# Fitting an antibody to a cellobiose-specific IIA component

A helical surface with acidic and basic side chains side by side poses an awkward chemical problem: a binder's charge may attract one neighbor while repelling the next, and any polar group it buries must give up water. The target here, the cellobiose-specific IIA component of a phosphotransferase system (PTS) from Eubacteriales, has such a surface. The binder is an antibody Fv.

Target sequence: MEMNEMVIFGIISNAGNARGFAYEAIEAAEKSEFEKADALLKEGHEAIGEAHKFQTEMIHAEAQGNHIEFNIILVHAQDHLMTAMSELNMAEKFIKLYRKMEEKCGGSK

Starting binder: VH: EVQLQQSGPELVKPGASVKISCKASGYLEYSPYVNWMKQSPEKSLEWIGEINTDDGKTTDNQKFKAKATLTVDKSSSTAYMQLKSLTSEDSAVYYCARDNKYYWGQGTSVTVSS VL: DIVLTQSPASLAVSLGQRATISCRASESVSTRRITRLQWYQQKPGQPPKVLIYAASMLQSGVPARFSGSGSGTDFSLNIHPVEEDDIAMYFCQQRNTDPATFGGGTKLEIK

Modelled complex:
Amino acid sequence: MEMNEMVIFGIISNAGNARGFAYEAIEAAEKSEFEKADALLKEGHEAIGEAHKFQTEMIHAEAQGNHIEFNIILVHAQDHLMTAMSELNMAEKFIKLYRKMEEKCGGSK
Amino acid sequence: EVQLQQSGPELVKPGASVKISCKASGYLEYSPYVNWMKQSPEKSLEWIGEINTDDGKTTDNQKFKAKATLTVDKSSSTAYMQLKSLTSEDSAVYYCARDNKYYWGQGTSVTVSS
Amino acid sequence: DIVLTQSPASLAVSLGQRATISCRASESVSTRRITRLQWYQQKPGQPPKVLIYAASMLQSGVPARFSGSGSGTDFSLNIHPVEEDDIAMYFCQQRNTDPATFGGGTKLEIK
Repeated sequence: MEMNEMVIFGIISNAGNARGFAYEAIEAAEKSEFEKADALLKEGHEAIGEAHKFQTEMIHAEAQGNHIEFNIILVHAQDHLMTAMSELNMAEKFIKLYRKMEEKCGGSK
Repeated sequence: EVQLQQSGPELVKPGASVKISCKASGYLEYSPYVNWMKQSPEKSLEWIGEINTDDGKTTDNQKFKAKATLTVDKSSSTAYMQLKSLTSEDSAVYYCARDNKYYWGQGTSVTVSS
Repeated sequence: DIVLTQSPASLAVSLGQRATISCRASESVSTRRITRLQWYQQKPGQPPKVLIYAASMLQSGVPARFSGSGSGTDFSLNIHPVEEDDIAMYFCQQRNTDPATFGGGTKLEIK
């Protein structure tokens, strides 16, 4: 597999995993499993970091004269990264909301 | 390119505390986690813990929970590790790392001597 | 804790030959088909440098003579052909399960 294809698959794969972790974290928070939600959110952040690592390696290769051919699949990979980051950030907000709801409703009822 | 700058070497007496700093420069942060590692004179590496620089939450290796305290100063974007009740066994090089441990600081040597 | 057992602890290889370093995990280091195993090179007085990430992906700027393989619990770092610049300590690391853990290291020397 050529370097460009490996980078593209690395971005898409890790972004997809980050998205999966984000939604699972929300589900855990819905069930008031907040330690699990925090662990899943951390997994999502690590997956985003892996996707960014592949992207950074692509930028470094271009700077060193190893030109990257642009194509639809590369653009698609960027869309996966951007949307996964956004979904992960929103998952953080949902977890915060569920935790706040638990604090206001869970103590005596 | 991300660069992590750690504070300089420390020579301290047993029982003292030290606080090591780690500051990132050069890139937008894609992961809020700063990780800390200890490397003993015999070259083994151990993970101490990590801190989420957005909310200050930590995940600690239980082995180091009583020894190390991780904090962050958001105003200066600097992560800190405090080592307390130092003994000769704490003499080591300590590293911070970011972005899934791909970017390591230069290391901070801590020497505990009587 | 996932224990990573590296072997050998020390390895002497002639220039131009193949060096193989093994890393065995006490349990699987894969989640959702992602293997979070990294290989590092560390020269004296320097921080560790990533060579291989995701078990088999070559870091940009690392010579192609380095390669990683393996899955599940058994992983290898290969260097072929070995050059003098490769004299260093080599570590594997898993980041799949907290706490993150490192192998004990392998010292590579040229004989």

All structures and outcomes below are computed predictions, untested by experiment. The prefixes H: and L: mark the binder's heavy and light chains, and residues without a prefix belong to the target. Numbering runs sequentially along each chain. Each variant is compared with the parent sequence, meaning the best design so far.

## L:Tyr53Phe

Q: Is L:Tyr53Phe predicted to weaken or strengthen the binder's grip?

A: To weaken it, so the parent sequence stays. The substitution removes the hydroxyl from a framework tyrosine and keeps the ring. Neither design settles into a reliable pose on the target, so contacts cannot explain the difference.

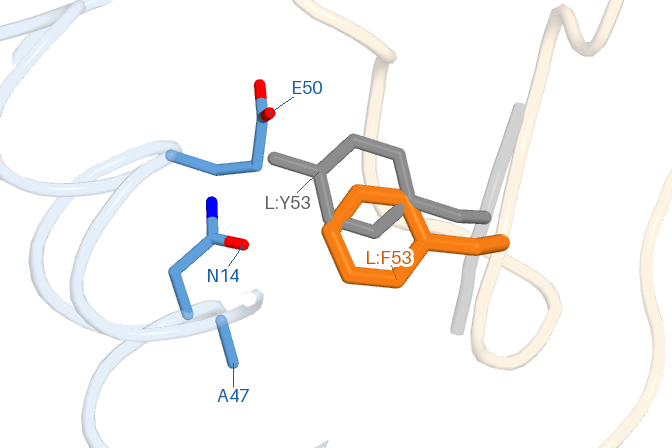
L:Tyr53Phe, with the old binder laid onto the new pose, shows the old side chain in gray, the new one in orange, and target residues Asn14, Ala47 and Glu50 in blue. Only one of the repeated predictions is pictured each time, with dashes for its possible hydrogen bonds; the description keeps to bonds found in a majority of the models.

## H:Glu50Asp

Q: Can the H:Glu50Asp variant out-bind the parent sequence in the predictions?

A: Yes, by a wide margin, and it is carried forward. The binder's placement was uncertain before, but now H:Asp50, in CDR-H2, forms a salt bridge with Lys42. Aspartate keeps the negative charge on a side chain one carbon shorter, which may suit the spacing here. Without a dependable earlier pose, that reading is tentative.

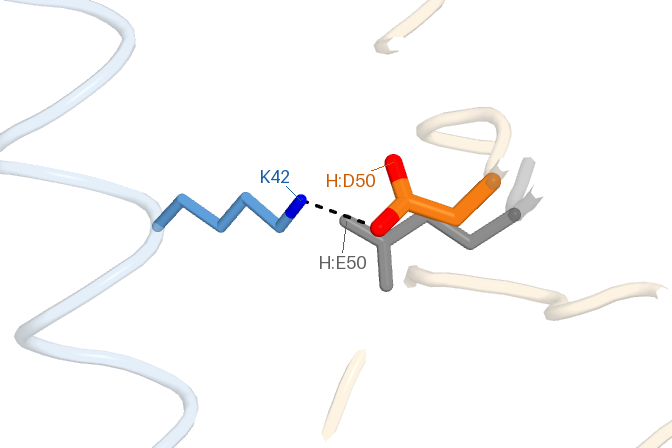
H:Glu50Asp is shown with target residue Lys42.

## L:Tyr53Arg

Q: Does L:Tyr53Arg reduce the binder's predicted affinity?

A: Yes, sharply, and the tyrosine stays. In the parent sequence its ring rests against Lys53, Phe54 and Glu57. With arginine, the binder no longer has a well-defined pose. Losing the ring's flat packing surface is a plausible cause at this stage, but there are no trustworthy new contacts to inspect.

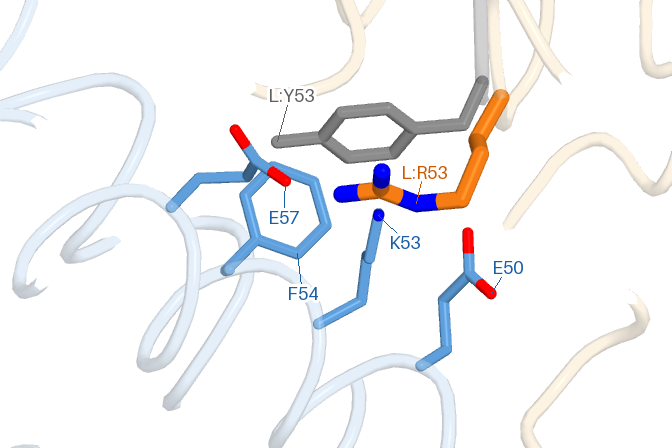
L:Tyr53Arg is laid onto the earlier design's pose, beside target residues Glu50, Lys53, Phe54 and Glu57.

## H:Thr59Trp

Q: Is H:Thr59Trp expected to increase affinity for the target?

A: Yes, an increase is expected, and the variant becomes the parent sequence. Threonine at this CDR-H2 position only grazes Lys42, whereas tryptophan lies against Asp38, Ala39 and Lys42. Even charged side chains have hydrocarbon stems, and the broad indole ring probably gains by covering them. Nearby, H:Lys57 picks up a salt bridge with Glu35 and is no longer close to the like charge of Arg99.

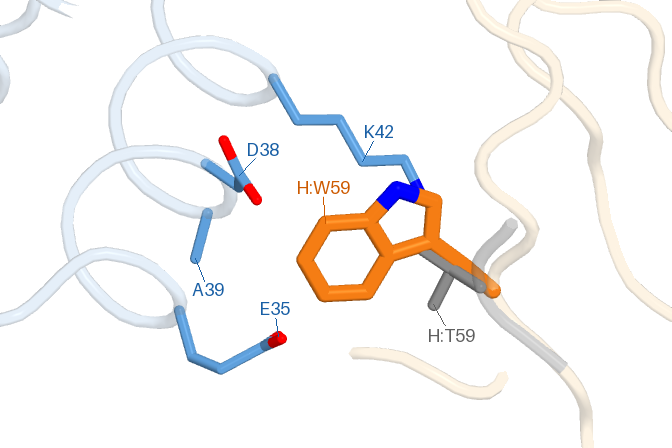
H:Thr59Trp is shown with target residues Glu35, Asp38, Ala39 and Lys42.

## L:Tyr53Arg with H:Trp59 present

Q: In this parent sequence, does L:Tyr53Arg help or hurt predicted binding?

A: It hurts badly and is dropped. Tyrosine packs against Lys53 and Phe54, while arginine makes only glancing contact with Glu50 and Lys53. The H:Lys57 bridge to Glu35 also disappears, as does the packing of L:Arg32 on Asn17 and L:Ile34 on Asn14. The variant appears to surrender packing without finding a firm partner for its new charge.

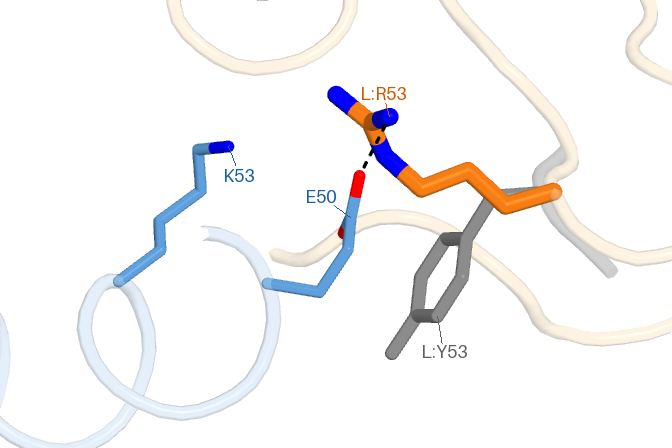
L:Tyr53Arg is shown near target residues Glu50 and Lys53, with the old binder laid onto the new pose.

## H:Asn52Tyr

Q: With H:Asn52Tyr, would the modelled binder hold the target more firmly?

A: Yes, more firmly, and the substitution is kept. Asparagine here in CDR-H2 makes no consistent contact. Tyrosine reaches His45 and Glu92, packing against and hydrogen bonding to both, and H:Asp54 gains a salt bridge with Lys96. A longer, rigid side chain with a polar tip seems to span a gap that asparagine cannot.

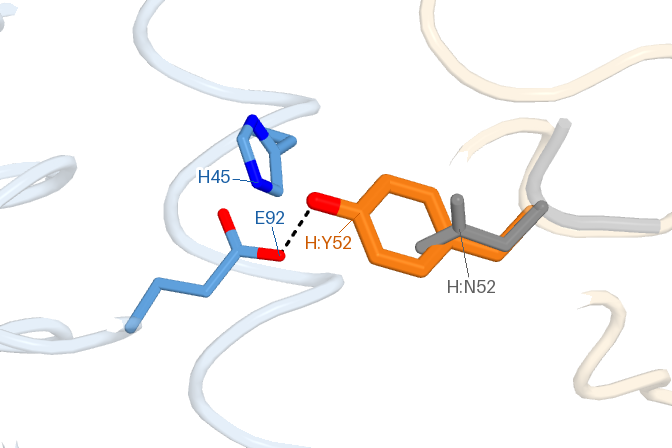
H:Asn52Tyr is shown with target residues His45 and Glu92.

## L:Tyr53Arg with H:Tyr52 present

Q: Does L:Tyr53Arg weaken or strengthen the computed grip of this parent sequence?

A: It weakens it, so tyrosine is retained. The ring's packing on Lys53, Phe54 and Glu57 gives way to salt bridges with Glu50 and Glu57, plus contact with Phe54. However, the hydrogen bonds from L:Gln59 to Lys53 and from L:Ser60 to Glu57 vanish, along with the L:Asp98 bridge to Lys42. The new ion pairs apparently fail to repay those losses.

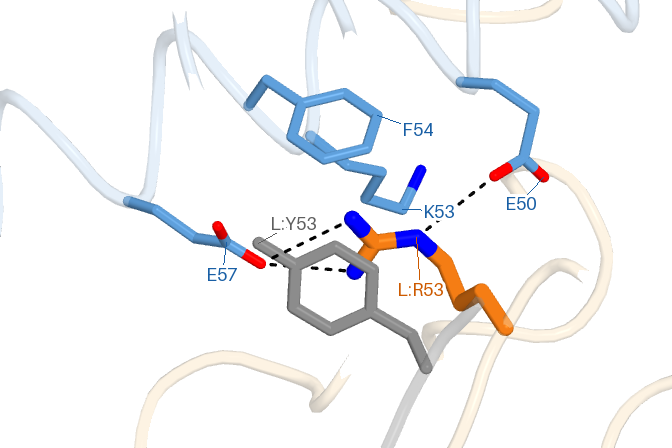
L:Tyr53Arg is shown with target residues Glu50, Lys53, Phe54 and Glu57.

## H:Tyr102Asp

Q: Can the H:Tyr102Asp variant be expected to out-bind the parent sequence?

A: No, it falls short and is set aside. This CDR-H3 tyrosine hydrogen bonds to Glu50 and leans on Lys53. Aspartate trades both for a salt bridge with Lys53. H:Tyr52 also loses its packing on Glu92, and the L:Gln59 and L:Ser60 hydrogen bonds go. Matching the lysine's charge is probably worth less than the ring and the contacts around it.

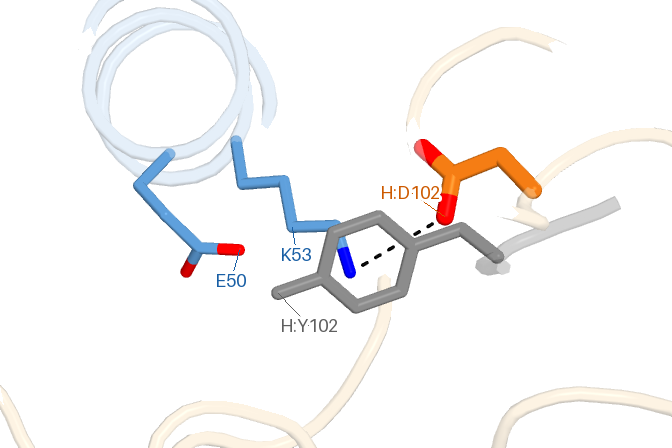
H:Tyr102Asp is shown with target residues Glu50 and Lys53.

## H:Lys101Ile + L:Tyr53Arg + L:Ala100Arg

Q: Does H:Lys101Ile + L:Tyr53Arg + L:Ala100Arg reduce predicted affinity?

A: No, it raises it, and all three are carried forward. Neither H:Lys101 nor H:Ile101 touches the target consistently. L:Arg53 replaces the tyrosine's packing on Phe54 and Glu57 with salt bridges to Glu50 and Glu57, while still lying against Lys53. In CDR-L3, where alanine had no lasting contact, L:Arg100 pairs with Glu46, although it also approaches the positive Lys42.

Elsewhere, H:Tyr30 gains packing on Met85, and H:Asp99 gains a salt bridge and a backbone hydrogen bond with Lys53. The hydrogen bonds from H:Tyr102 to Glu50, L:Gln59 to Lys53 and L:Ser60 to Glu57 are lost.

L:Tyr53Arg alone was unfavorable in this same parent sequence, so one or both companion substitutions make the difference. Fuller pairing with the target's glutamates is a reasonable guess, but no single substitution can take the credit.

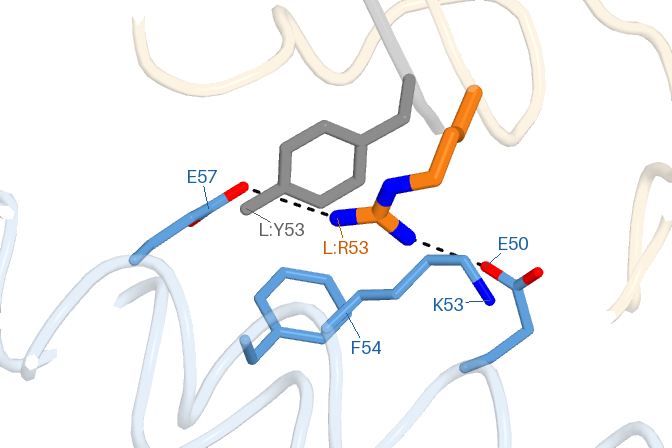
L:Tyr53Arg, within the triple variant, is shown with target residues Glu50, Lys53, Phe54 and Glu57.

## L:Ser60Ala

Q: Is L:Ser60Ala expected to increase affinity?

A: No, essentially no change is expected, and the parent sequence stands. This CDR-L2 serine now touches and hydrogen bonds to His60, whereas alanine merely brushes Glu57. The hydrogen bond seems dispensable, perhaps because water serves the histidine about as well.

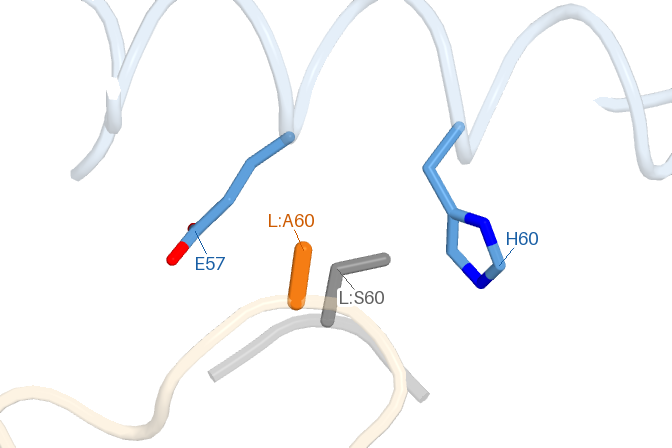
L:Ser60Ala is shown with target residues Glu57 and His60.

## L:Leu58Phe

Q: Does L:Leu58Phe help or hurt modelled binding?

A: Neither, so leucine stays. At this CDR-L2 position leucine scarcely reaches Glu57, and phenylalanine packs against Met3 instead. That residue lies near the end of the target chain, where mobility could limit the value of an added contact.

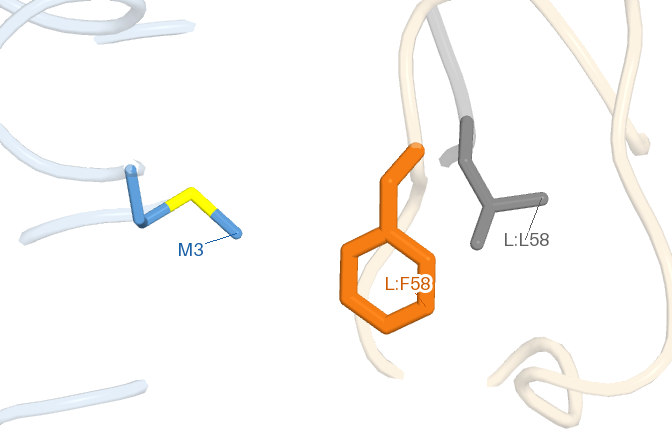
L:Leu58Phe is shown with target residue Met3.

## H:Tyr33Leu

Q: With H:Tyr33Leu, would the binder be predicted to hold on more firmly?

A: No, far less firmly, and the variant is discarded. The CDR-H1 tyrosine packs against Lys42 and His45 and hydrogen bonds to His45. Leucine keeps only the Lys42 contact, and the H:Lys57 bridge to Glu35 breaks. New contacts from H:Glu29 to His52 and a hydrogen bond from H:Tyr52 to His45 do not compensate. The position likely needs the ring, its hydroxyl or both.

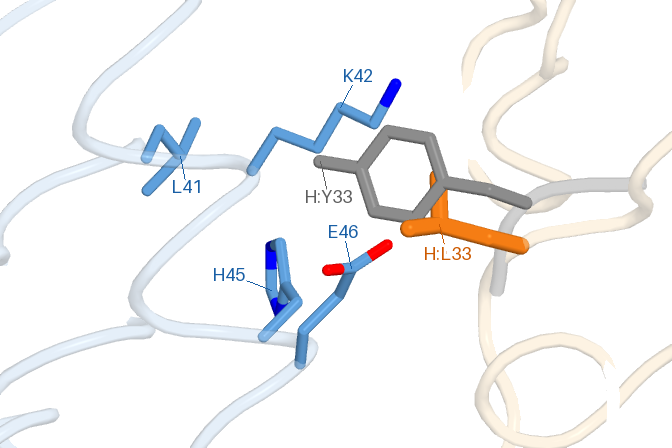
H:Tyr33Leu is shown with target residues Leu41, Lys42, His45 and Glu46.

## L:Ile34Leu

Q: Does L:Ile34Leu weaken or strengthen the predicted grip?

A: Neither; it is essentially unchanged, and isoleucine remains. In CDR-L1, isoleucine just skims Asn17, while leucine settles against Asn17 and Phe21. Meanwhile, H:Asn100 loses its hydrogen bond to Glu50. The gain and the loss may cancel, or both may be minor.

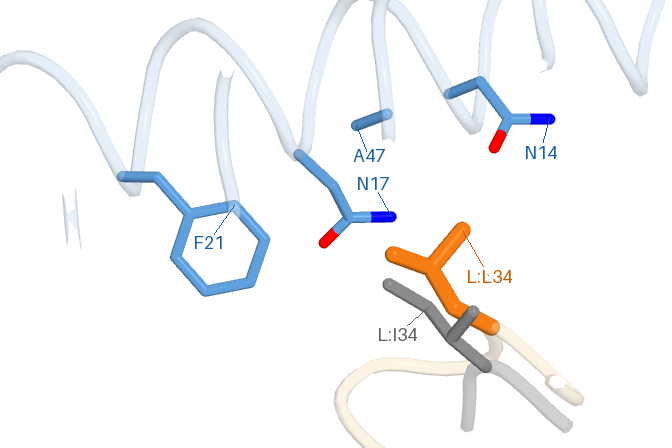
L:Ile34Leu is shown with target residues Asn14, Asn17, Phe21 and Ala47.

## H:Tyr30Trp

Q: Can the H:Tyr30Trp variant out-bind the parent sequence as modelled?

A: No, it roughly ties and is not adopted. Both rings at this CDR-H1 position contact Ile48, His52 and Met85. Tyrosine probably covers this fairly nonpolar patch well enough already, and the larger ring finds no new partner.

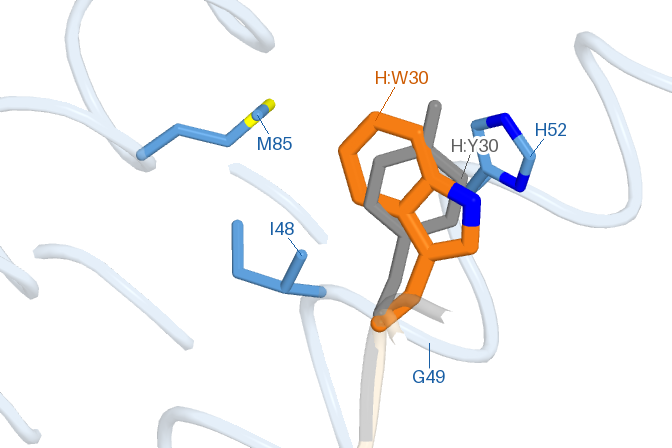
H:Tyr30Trp is shown with target residues Ile48, Gly49, His52 and Met85.

## H:Asp50His + H:Lys57Arg + L:Arg32Lys

Q: Does H:Asp50His + H:Lys57Arg + L:Arg32Lys reduce computed affinity?

A: Yes, it does, and none of the three is kept. H:His50 packs against and hydrogen bonds to Lys42, shedding aspartate's like-charge contact with Glu46 but also its salt bridge to Lys42. H:Arg57 keeps the Asp38 contacts, loses the Glu35 bridge and comes close to the positive Arg99. L:Lys32, like the arginine it replaces, rests on Phe21 and pairs with Glu24. Elsewhere, L:Asp98 gains a bridge to Lys42. The heavy-chain substitutions are the likelier causes, though neither is tested alone.

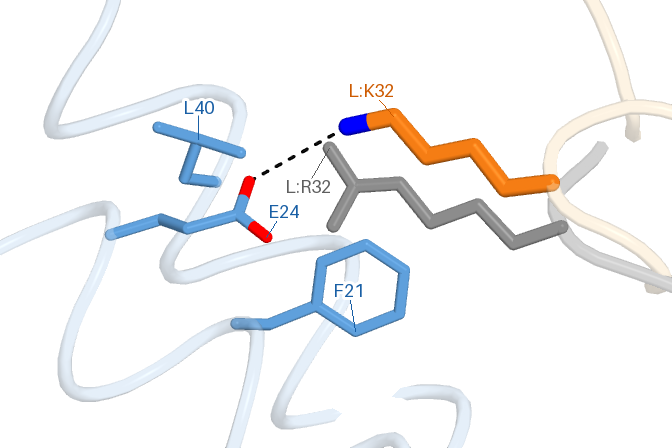
L:Arg32Lys, within the triple variant, is shown with target residues Phe21, Glu24 and Leu40.

## The resulting design

The best design overall carries H:Glu50Asp + H:Asn52Tyr + H:Thr59Trp + H:Lys101Ile + L:Tyr53Arg + L:Ala100Arg. It is predicted to bind far better than the starting binder, with a confidently modelled interface.

Final sequence: VH: EVQLQQSGPELVKPGASVKISCKASGYLEYSPYVNWMKQSPEKSLEWIGDIYTDDGKTWDNQKFKAKATLTVDKSSSTAYMQLKSLTSEDSAVYYCARDNIYYWGQGTSVTVSS VL: DIVLTQSPASLAVSLGQRATISCRASESVSTRRITRLQWYQQKPGQPPKVLIRAASMLQSGVPARFSGSGSGTDFSLNIHPVEEDDIAMYFCQQRNTDPRTFGGGTKLEIK

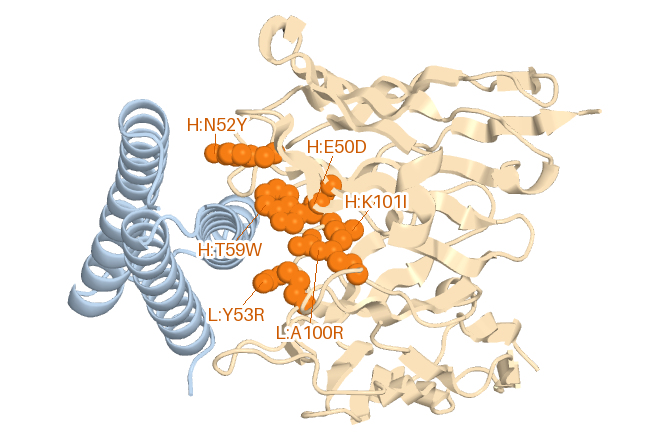
The whole final complex shows the target in pale blue, the binder in pale orange, and the side chains that differ from the start as orange spheres.

## What this target wants from a binder

The predictions favor aromatic side chains laid along the target's helices: H:Trp59 over Asp38 and Lys42, H:Tyr33 on Lys42 and His45, H:Tyr52 on His45 and Glu92, and H:Tyr102 against Lys53. Either H:Tyr30 or H:Trp30 suits the patch formed by Ile48, His52 and Met85.

Around these rings, they favor locally matched charges. The short acids H:Asp50, H:Asp54 and H:Asp99 meet Lys42, Lys96 and Lys53 respectively, while H:Lys57 pairs with Glu35 and Asp38. L:Arg32 meets Glu24, and L:Arg36, L:Arg53, L:Arg95 and L:Arg100 line the acidic stripe of Glu43, Glu46, Glu50 and Glu57.

The predictions argue against replacing H:Tyr33 with leucine or H:Tyr102 with aspartate, and, less directly, against disturbing the CDR-H2 ion pairs. They also disfavor L:Tyr53Arg on its own; it comes out ahead only together with H:Lys101Ile + L:Ala100Arg. The substitutions tried at L:Ile34, L:Leu58 and L:Ser60 make little difference. On this surface, a new salt bridge has to be weighed against the packing and hydrogen bonds it displaces.